Side-chain replacements in a nanobody against a RidA family protein

The target was a RidA family protein: MERNTSNCKIVRGAAHGNLPFSRYVAVGNTVYISGIVGRDPISHELERNSLGKQTRVALSVIESILGEAGASLGDVMKATIFVTDMSRYGEVNIAYRDVFGANLPARTCVEVKSLPDPEAQVEIDVIACRREG

The starting nanobody, numbered sequentially rather than by an antibody scheme, was: QVQLQESGGGSVQAGGSLKLSCAASGRLFGIYPMGWFRQAPGQDREFVATILSLNVTLYADSVKGRFTISRDNAKNTGYLQMNSLKPEDTAVYYCAAAVNGLSPDSSPYIYWGQGTQVTVSS

In silico complex, binder last:
Amino acid sequence: MERNTSNCKIVRGAAHGNLPFSRYVAVGNTVYISGIVGRDPISHELERNSLGKQTRVALSVIESILGEAGASLGDVMKATIFVTDMSRYGEVNIAYRDVFGANLPARTCVEVKSLPDPEAQVEIDVIACRREG
Amino acid sequence: QVQLQESGGGSVQAGGSLKLSCAASGRLFGIYPMGWFRQAPGQDREFVATILSLNVTLYADSVKGRFTISRDNAKNTGYLQMNSLKPEDTAVYYCAAAVNGLSPDSSPYIYWGQGTQVTVSS
Repeated sequence: MERNTSNCKIVRGAAHGNLPFSRYVAVGNTVYISGIVGRDPISHELERNSLGKQTRVALSVIESILGEAGASLGDVMKATIFVTDMSRYGEVNIAYRDVFGANLPARTCVEVKSLPDPEAQVEIDVIACRREG
Repeated sequence: QVQLQESGGGSVQAGGSLKLSCAASGRLFGIYPMGWFRQAPGQDREFVATILSLNVTLYADSVKGRFTISRDNAKNTGYLQMNSLKPEDTAVYYCAAAVNGLSPDSSPYIYWGQGTQVTVSS
């Protein structure tokens, strides 16, 4: 049962398998995307030797989820990036800049000891503001 | 729902080329990750290639440099260009699309086409 706070319409994306969270949650025009790692949803493979590739895959999956919720990467206001090795920060930035171009979100990037997917070297979540429909 | 239909299969001599098409129906084709798998008789279905919404591509090692995945979102169609074909490429090729949390009504699983036969003669 979802708590409804006056005039807030909450929309949830499907859960990922049996994991205890939604892929996204939308409230009004704001869309919250769960953390996404660079694992291909088709092959279930991850490019262990390319942090740039993992970053591009994660952002591509994020754009797909945003599209379901009626938004796009151009609507992203905030990105949070978790990496397991900050010495490779430059690889993340190259890929990230290619994806976002001139429409740069506010951003946090931090190093973490580990991610739930042991092969993942990057995890990204975003908050987007979609256009009123 | 997403419905997928492959075409372009056939027989070709080793060293030849074929281009497979995957026509999609349903909503928002351009936002779904899509890919190709193949299955030879008596073998498990194996991954061939993926293309994601930002044109990020991944390929199985066995096809890198020979196959190219692409898509045309205006036509709701994905493609697999197969060059330098070898007899071991003989298989039924399946188009796939991942609908992973994209709609309340949709399965979070991969949607599959019915397949198209590719036969490569020595």

All structures and binding effects described here came from computation, not measurement.

Round 1 applied p.Leu54Trp to the starting nanobody, the first reference. This CDR2 leucine lay against the target's Leu59, Ser60, Glu63, Leu73 and Val99. Following the replacement, the target was predicted to be bound far worse. No reliable pose emerged, perhaps because the site could not accommodate a broad, rigid ring.

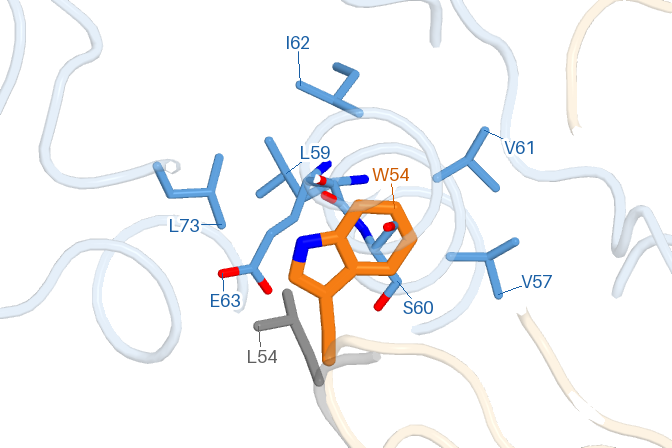
The p.Leu54Trp variant laid onto the earlier pose near target Leu59, Ser60 and Glu63, with the old side chain gray, the new one orange and target residues blue. Throughout, dashed lines are the polar contacts of just the one model drawn; some don't hold up in repeat predictions, and the text doesn't count them.

Round 2 combined p.Leu58Tyr in CDR2 with p.Ala98Arg and p.Asn100Ser in CDR3. Leu58 touched target Asp40, Ala98 met target Ile42, and Asn100 grazed target Arg23 and Ile65. The variant's affinity was estimated to be far lower than the reference's, and its placement was uncertain. A charged arginine beside hydrophobic Ile42 was one plausible, untested cause.

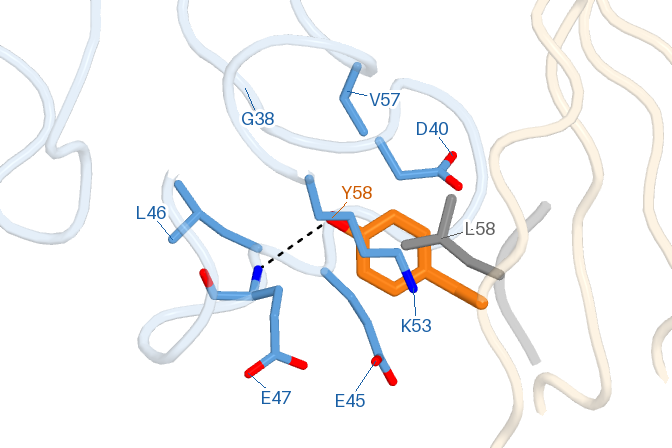
The p.Leu58Tyr replacement near target Asp40, Lys53 and Val57.

Round 3 tried p.Ala96Ile in CDR3, where alanine scarcely reached target Ile42. The variant's predicted binding outperformed the reference, which it replaced. Ile96 rested against Ile42, although binder Ala98 lost that contact. The larger hydrocarbon side chain probably filled space that a methyl group had left empty.

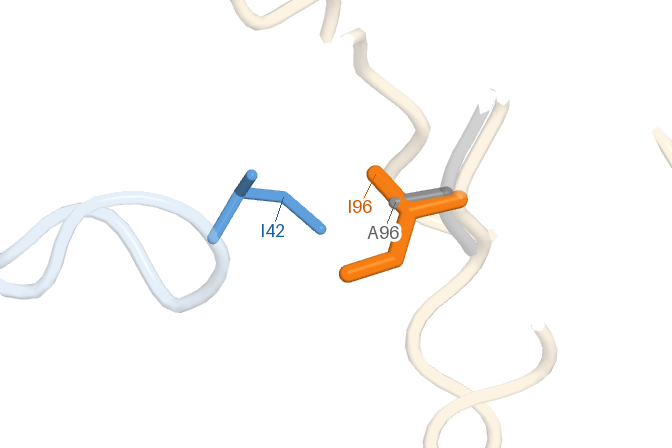
The p.Ala96Ile replacement beside target Ile42.

Round 4 brought together p.Thr57Glu, p.Asn100Trp and p.Gly101Phe. Thr57's backbone hydrogen-bonded to target Lys53, Asn100 bonded to target Arg23 and Glu68, and Gly101 brushed target Ala14. The replacements left predicted binding about as it was and were not kept. Trp100 lay against the target's Arg23, Pro41, Ser64 and Glu68, and Phe101's backbone bonded to Glu68, but the hydrogen bonds from positions 57 and 100 disappeared. Gains and losses may have cancelled.

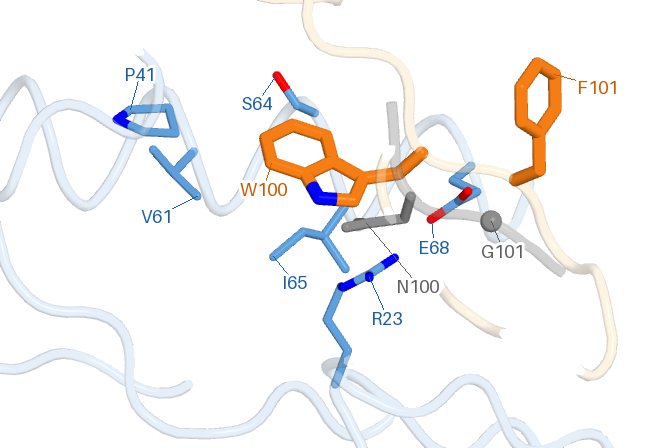
The p.Asn100Trp and p.Gly101Phe replacements near target Arg23, Pro41 and Glu68.

Round 5 changed CDR3 through p.Ala98Ile, p.Asn100Leu and p.Pro108Val. Ala98 now only skimmed target Ile42, Asn100 bonded to target Arg23 and Glu68, and Pro108 lightly touched the target's Ala15 to Gly17 and Arg23. The target was expected to be bound better, and this variant became the reference. Ile98 settled against Ile42, while Leu100 reached target Val61 and Ile65 and bonded to Arg23 and Glu68 through its backbone. Gly101's backbone also bonded to Glu68, and Val108 made no lasting contact. Added hydrophobic packing likely helped, though no replacement could be credited alone.

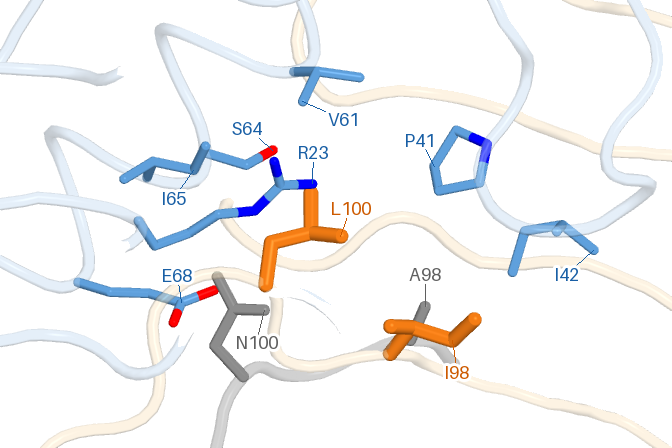
The p.Asn100Leu and p.Ala98Ile replacements among target Ile42, Val61, Ile65 and Glu68.

Round 6 introduced p.Leu54Tyr, p.Leu100Glu and p.Pro104Ser. Leu54 still occupied the site around target Leu59, Leu100 lay on target Val61 and Ile65, and Pro104 had no consistent partner. Affinity was estimated to be far lower than the reference's. The pose shifted, and Tyr54 lost target Leu59 and Ser60. Glu100 formed a salt bridge with target Arg23 but gave up the hydrophobic contacts and approached the like charge of target Glu68. That repulsion, or another ring at position 54, could have been responsible.

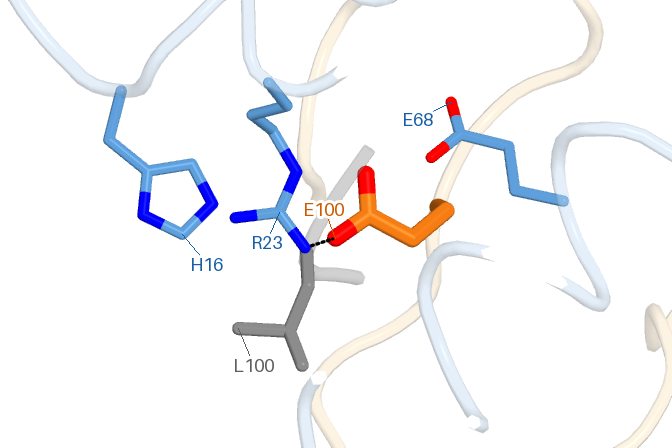
The p.Leu100Glu replacement near target Arg23 and Glu68, with the old binder laid onto the new pose.

Round 7 tested p.Leu28Phe, p.Ser53Thr and p.Leu58Phe. Leu28 in CDR1 had no stable target contact, Ser53 hydrogen-bonded to target Glu63 and the Ser60 backbone, and Leu58 touched target Asp40, Lys53 and Val57. Modelled binding surpassed the reference, and all three were carried forward. Thr53 preserved both bonds, Phe28 found no partner, and Phe58 added target Glu45 to the leucine's contacts. The ring's wider coverage was a plausible but unisolated cause. The similar tyrosine had fared poorly in round 2, but alongside different replacements.

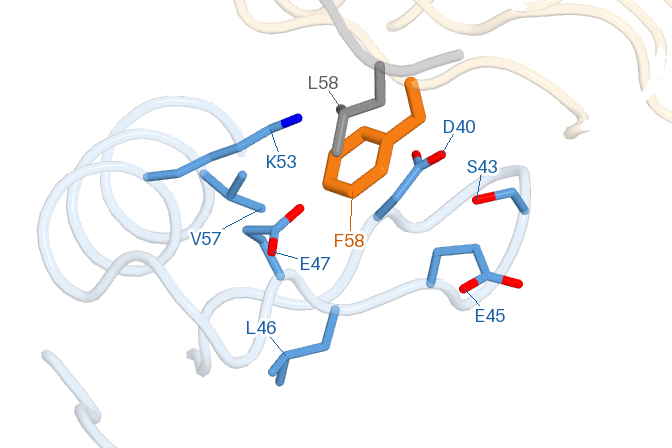
The p.Leu58Phe replacement among target Asp40, Glu45, Lys53 and Val57.

Round 8 examined p.Leu102Ile, at a CDR3 residue resting on target Glu68. The replacement left computed binding essentially unchanged, so the reference stood. Ile102 kept the contact and added a backbone hydrogen bond to Glu68, suggesting that either isomer suited the position.

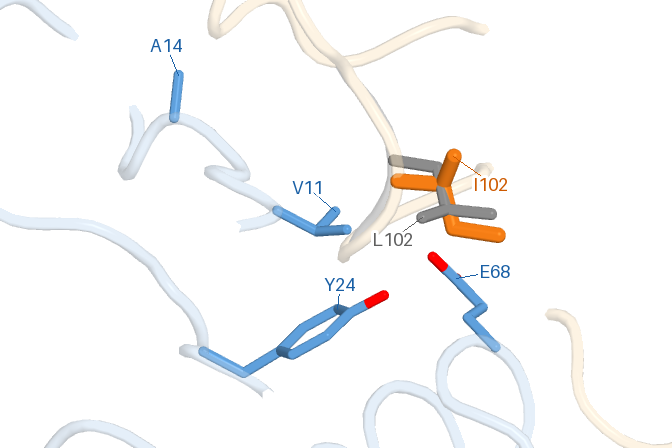
The p.Leu102Ile replacement near target Ala14, Tyr24 and Glu68.

Round 9 joined p.Leu52Tyr, p.Ile98Val and p.Val108Trp. Leu52 sat against target Pro41, Val57 and Ser60, Ile98 against target Ile42, and Val108 just reached target Arg23. The target was predicted to be bound far worse than by the reference. Tyr52 hydrogen-bonded to target Asp40 but left Pro41 and Val57, Val98 retained Ile42, and Trp108 met Arg23 and Pro41. Binder Pro33 and Ile96 lost their respective contacts with Pro41 and Ile42, and binder Thr53 lost its bond to the Ser60 backbone. The new rings may have disturbed an already close fit.

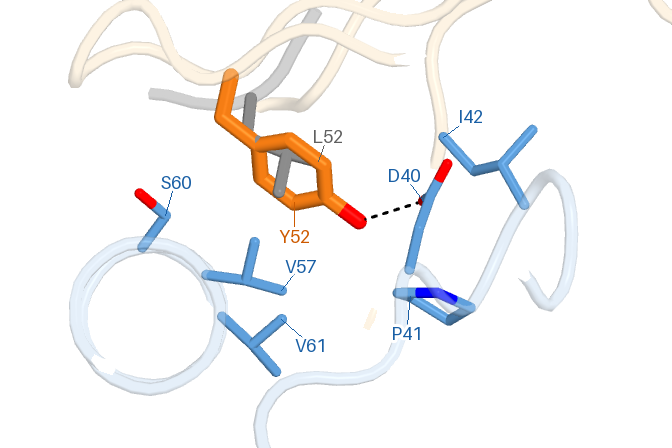
The p.Leu52Tyr replacement among target Asp40, Pro41, Val57 and Ser60.

Round 10 made the replacement p.Leu54Arg, where leucine contacted the target's Leu59, Ser60 and Val99. Estimated affinity was close to that of the reference, which was retained. Arg54 formed a salt bridge with target Glu63 and bonded to the target Val99 backbone, but lost Leu59 and Ser60. Unlike the aromatic rings, its flexible chain could apparently fit, trading packing for polar bonds.

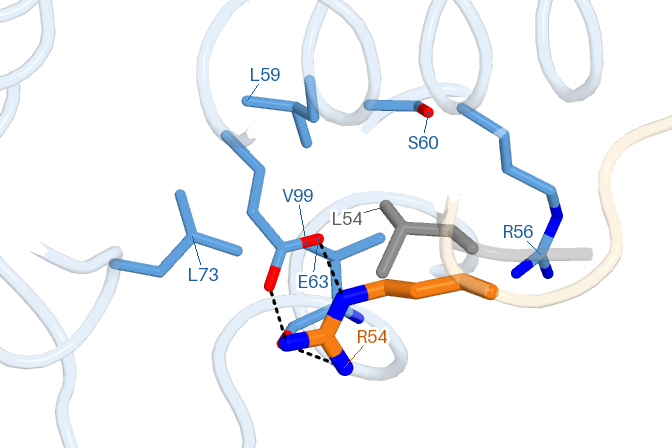
The p.Leu54Arg replacement near target Leu59, Glu63 and Val99.

Round 11 comprised p.Pro33Ala, p.Leu52Ile and p.Leu100Phe. On the target, Pro33 touched Pro41, Ile42 and Ser64; Leu52 touched Pro41, Val57 and Ser60; and Leu100 touched Pro41, Val61 and Ile65. Predicted binding underperformed the reference. Ala33 kept only Ile42, Ile52 lost Val57, and Phe100, despite new neighbors, lost Pro41, Val61 and both backbone bonds. Binder Ile31 also lost its backbone bond to Ser64. Shape seemed to matter as well as hydrophobicity.

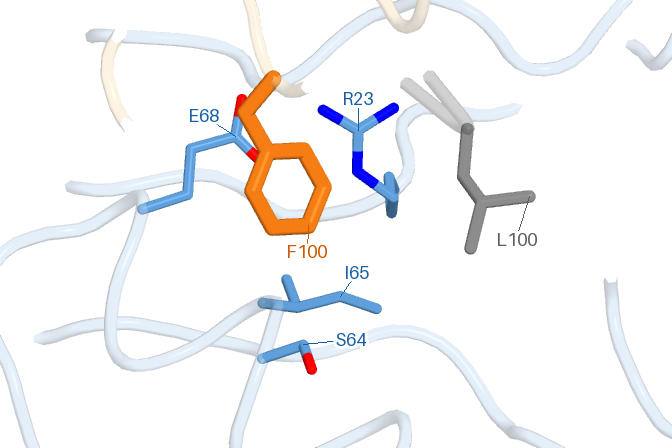
The p.Leu100Phe replacement near target Arg23, Ile65 and Glu68, with the old binder laid onto the new pose.

Round 12 tried p.Ser103Val in CDR3, where serine shared a backbone-to-backbone hydrogen bond with target Ala14. The replacement had little effect on modelled binding and was set aside. Val103 held no steady contact, so that bond probably contributed little.

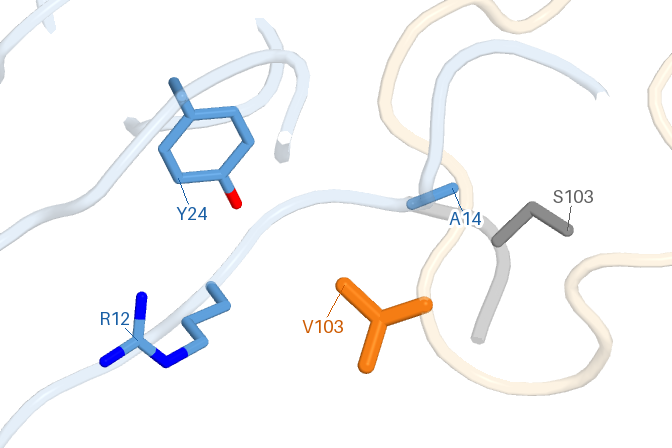
The p.Ser103Val replacement near target Arg12, Ala14 and Tyr24.

Round 13 grouped p.Tyr32His and p.Met34Val in CDR1 with p.Ser106Leu in CDR3. Tyr32 leaned on target Glu68, while Met34 and Ser106 grazed target Ile42 and Ala15, respectively. The target was expected to be bound about as well as by the reference, which stayed. His32 added a hydrogen bond to Glu68, and the other two remained marginal. The new bond may have merely replaced bonds to water.

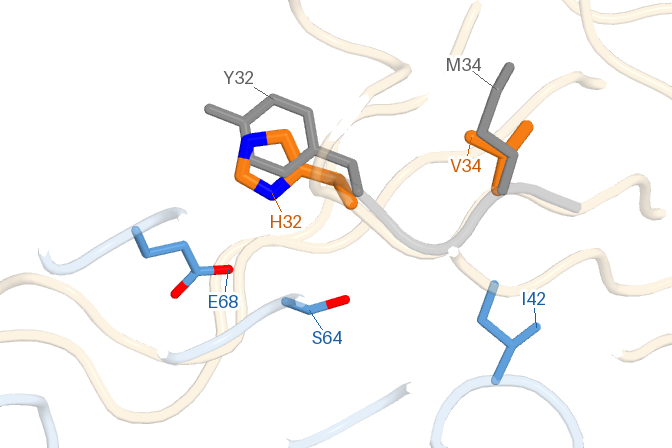
The p.Tyr32His and p.Met34Val replacements near target Ile42, Ser64 and Glu68.

Round 14 applied p.Val56Pro, p.Phe58Met and p.Ile98Pro. Val56 contacted target Lys53 and Arg56, Phe58 covered target Asp40, Glu45, Lys53 and Val57, and Ile98 met target Ile42. Affinity was estimated to be far below the reference's, with no dependable pose. Proline restricts the backbone and lacks an amide hydrogen, so two might have distorted the loops, although losing the ring could also have mattered.

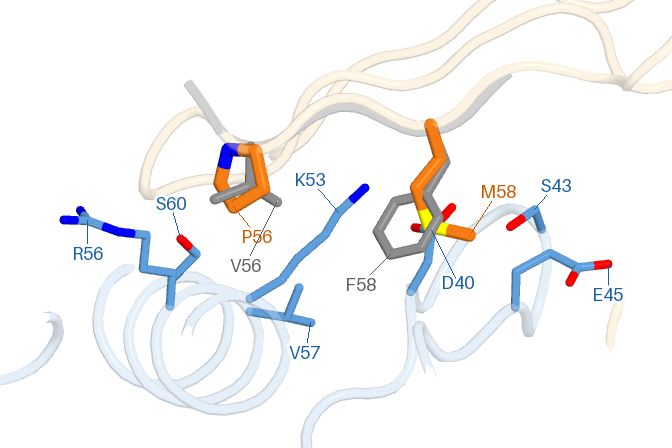
The p.Phe58Met and p.Val56Pro variant laid onto the earlier pose near target Asp40, Lys53 and Arg56.

Round 15 combined p.Thr50Ala, p.Leu52Gly and p.Ser106Asn. Thr50 hydrogen-bonded to target Asp40 and touched target Ile42, Leu52 lay on target Pro41, Val57 and Ser60, and Ser106 brushed target Ala15. Computed binding fell far short of the reference, and the variant could not be placed with confidence. Trimming the two CDR2 side chains probably removed both a polar anchor and hydrophobic packing.

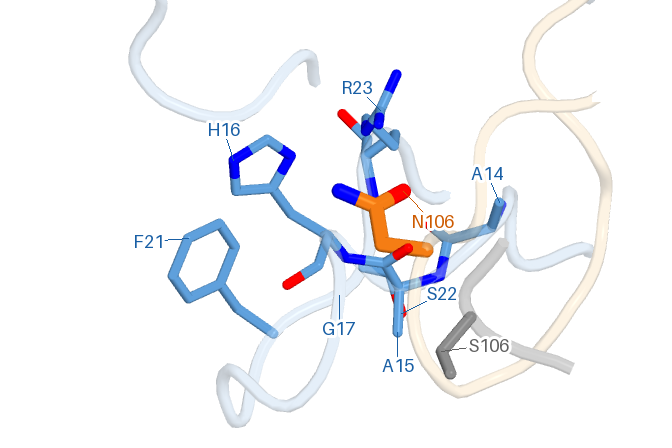
The p.Ser106Asn replacement near target Ala15, His16 and Arg23, with the variant laid onto the earlier pose.

The best design was the round 7 variant, carrying p.Leu28Phe, p.Ser53Thr, p.Leu58Phe, p.Ala96Ile, p.Ala98Ile, p.Asn100Leu and p.Pro108Val. It had a confidently modelled interface and was predicted to bind far better than the starting nanobody.

Its sequence was: QVQLQESGGGSVQAGGSLKLSCAASGRFFGIYPMGWFRQAPGQDREFVATILTLNVTFYADSVKGRFTISRDNAKNTGYLQMNSLKPEDTAVYYCIAIVLGLSPDSSVYIYWGQGTQVTVSS

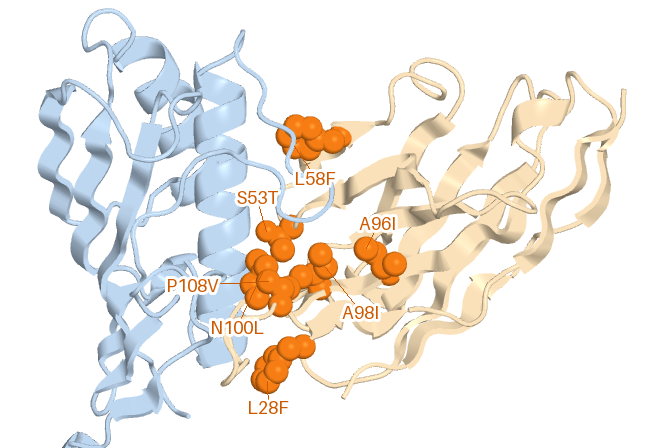
The final complex, with the target pale blue, the binder pale orange and side chains differing from the start as orange spheres.

The predictions favored a hydrophobic cluster around target Ile42, formed by binder Ile96, Ile98 and Pro33 with framework Phe37 and Phe47. Of these replacements, only p.Ala96Ile improved predicted binding on its own. Favored designs also had leucines at binder positions 52 and 100, covering target Pro41, Val57, Val61 and Ile65, and phenylalanine at 58. Small hydroxyl side chains at binder positions 50 and 53 bonded to target Asp40 and Glu63, while the binder backbone engaged target Arg23, Lys53, Ser64 and Glu68. Binder position 54 accepted leucine or arginine, and positions 32, 34, 102, 103 and 106 tolerated some change.

The predictions disfavored aromatic rings at binder position 54. Less certainly, since these came in combinations, they argued against tyrosine at 52, glutamate at 100, arginine at 98, prolines at 56 and 98, and trimming positions 33, 50 and 52.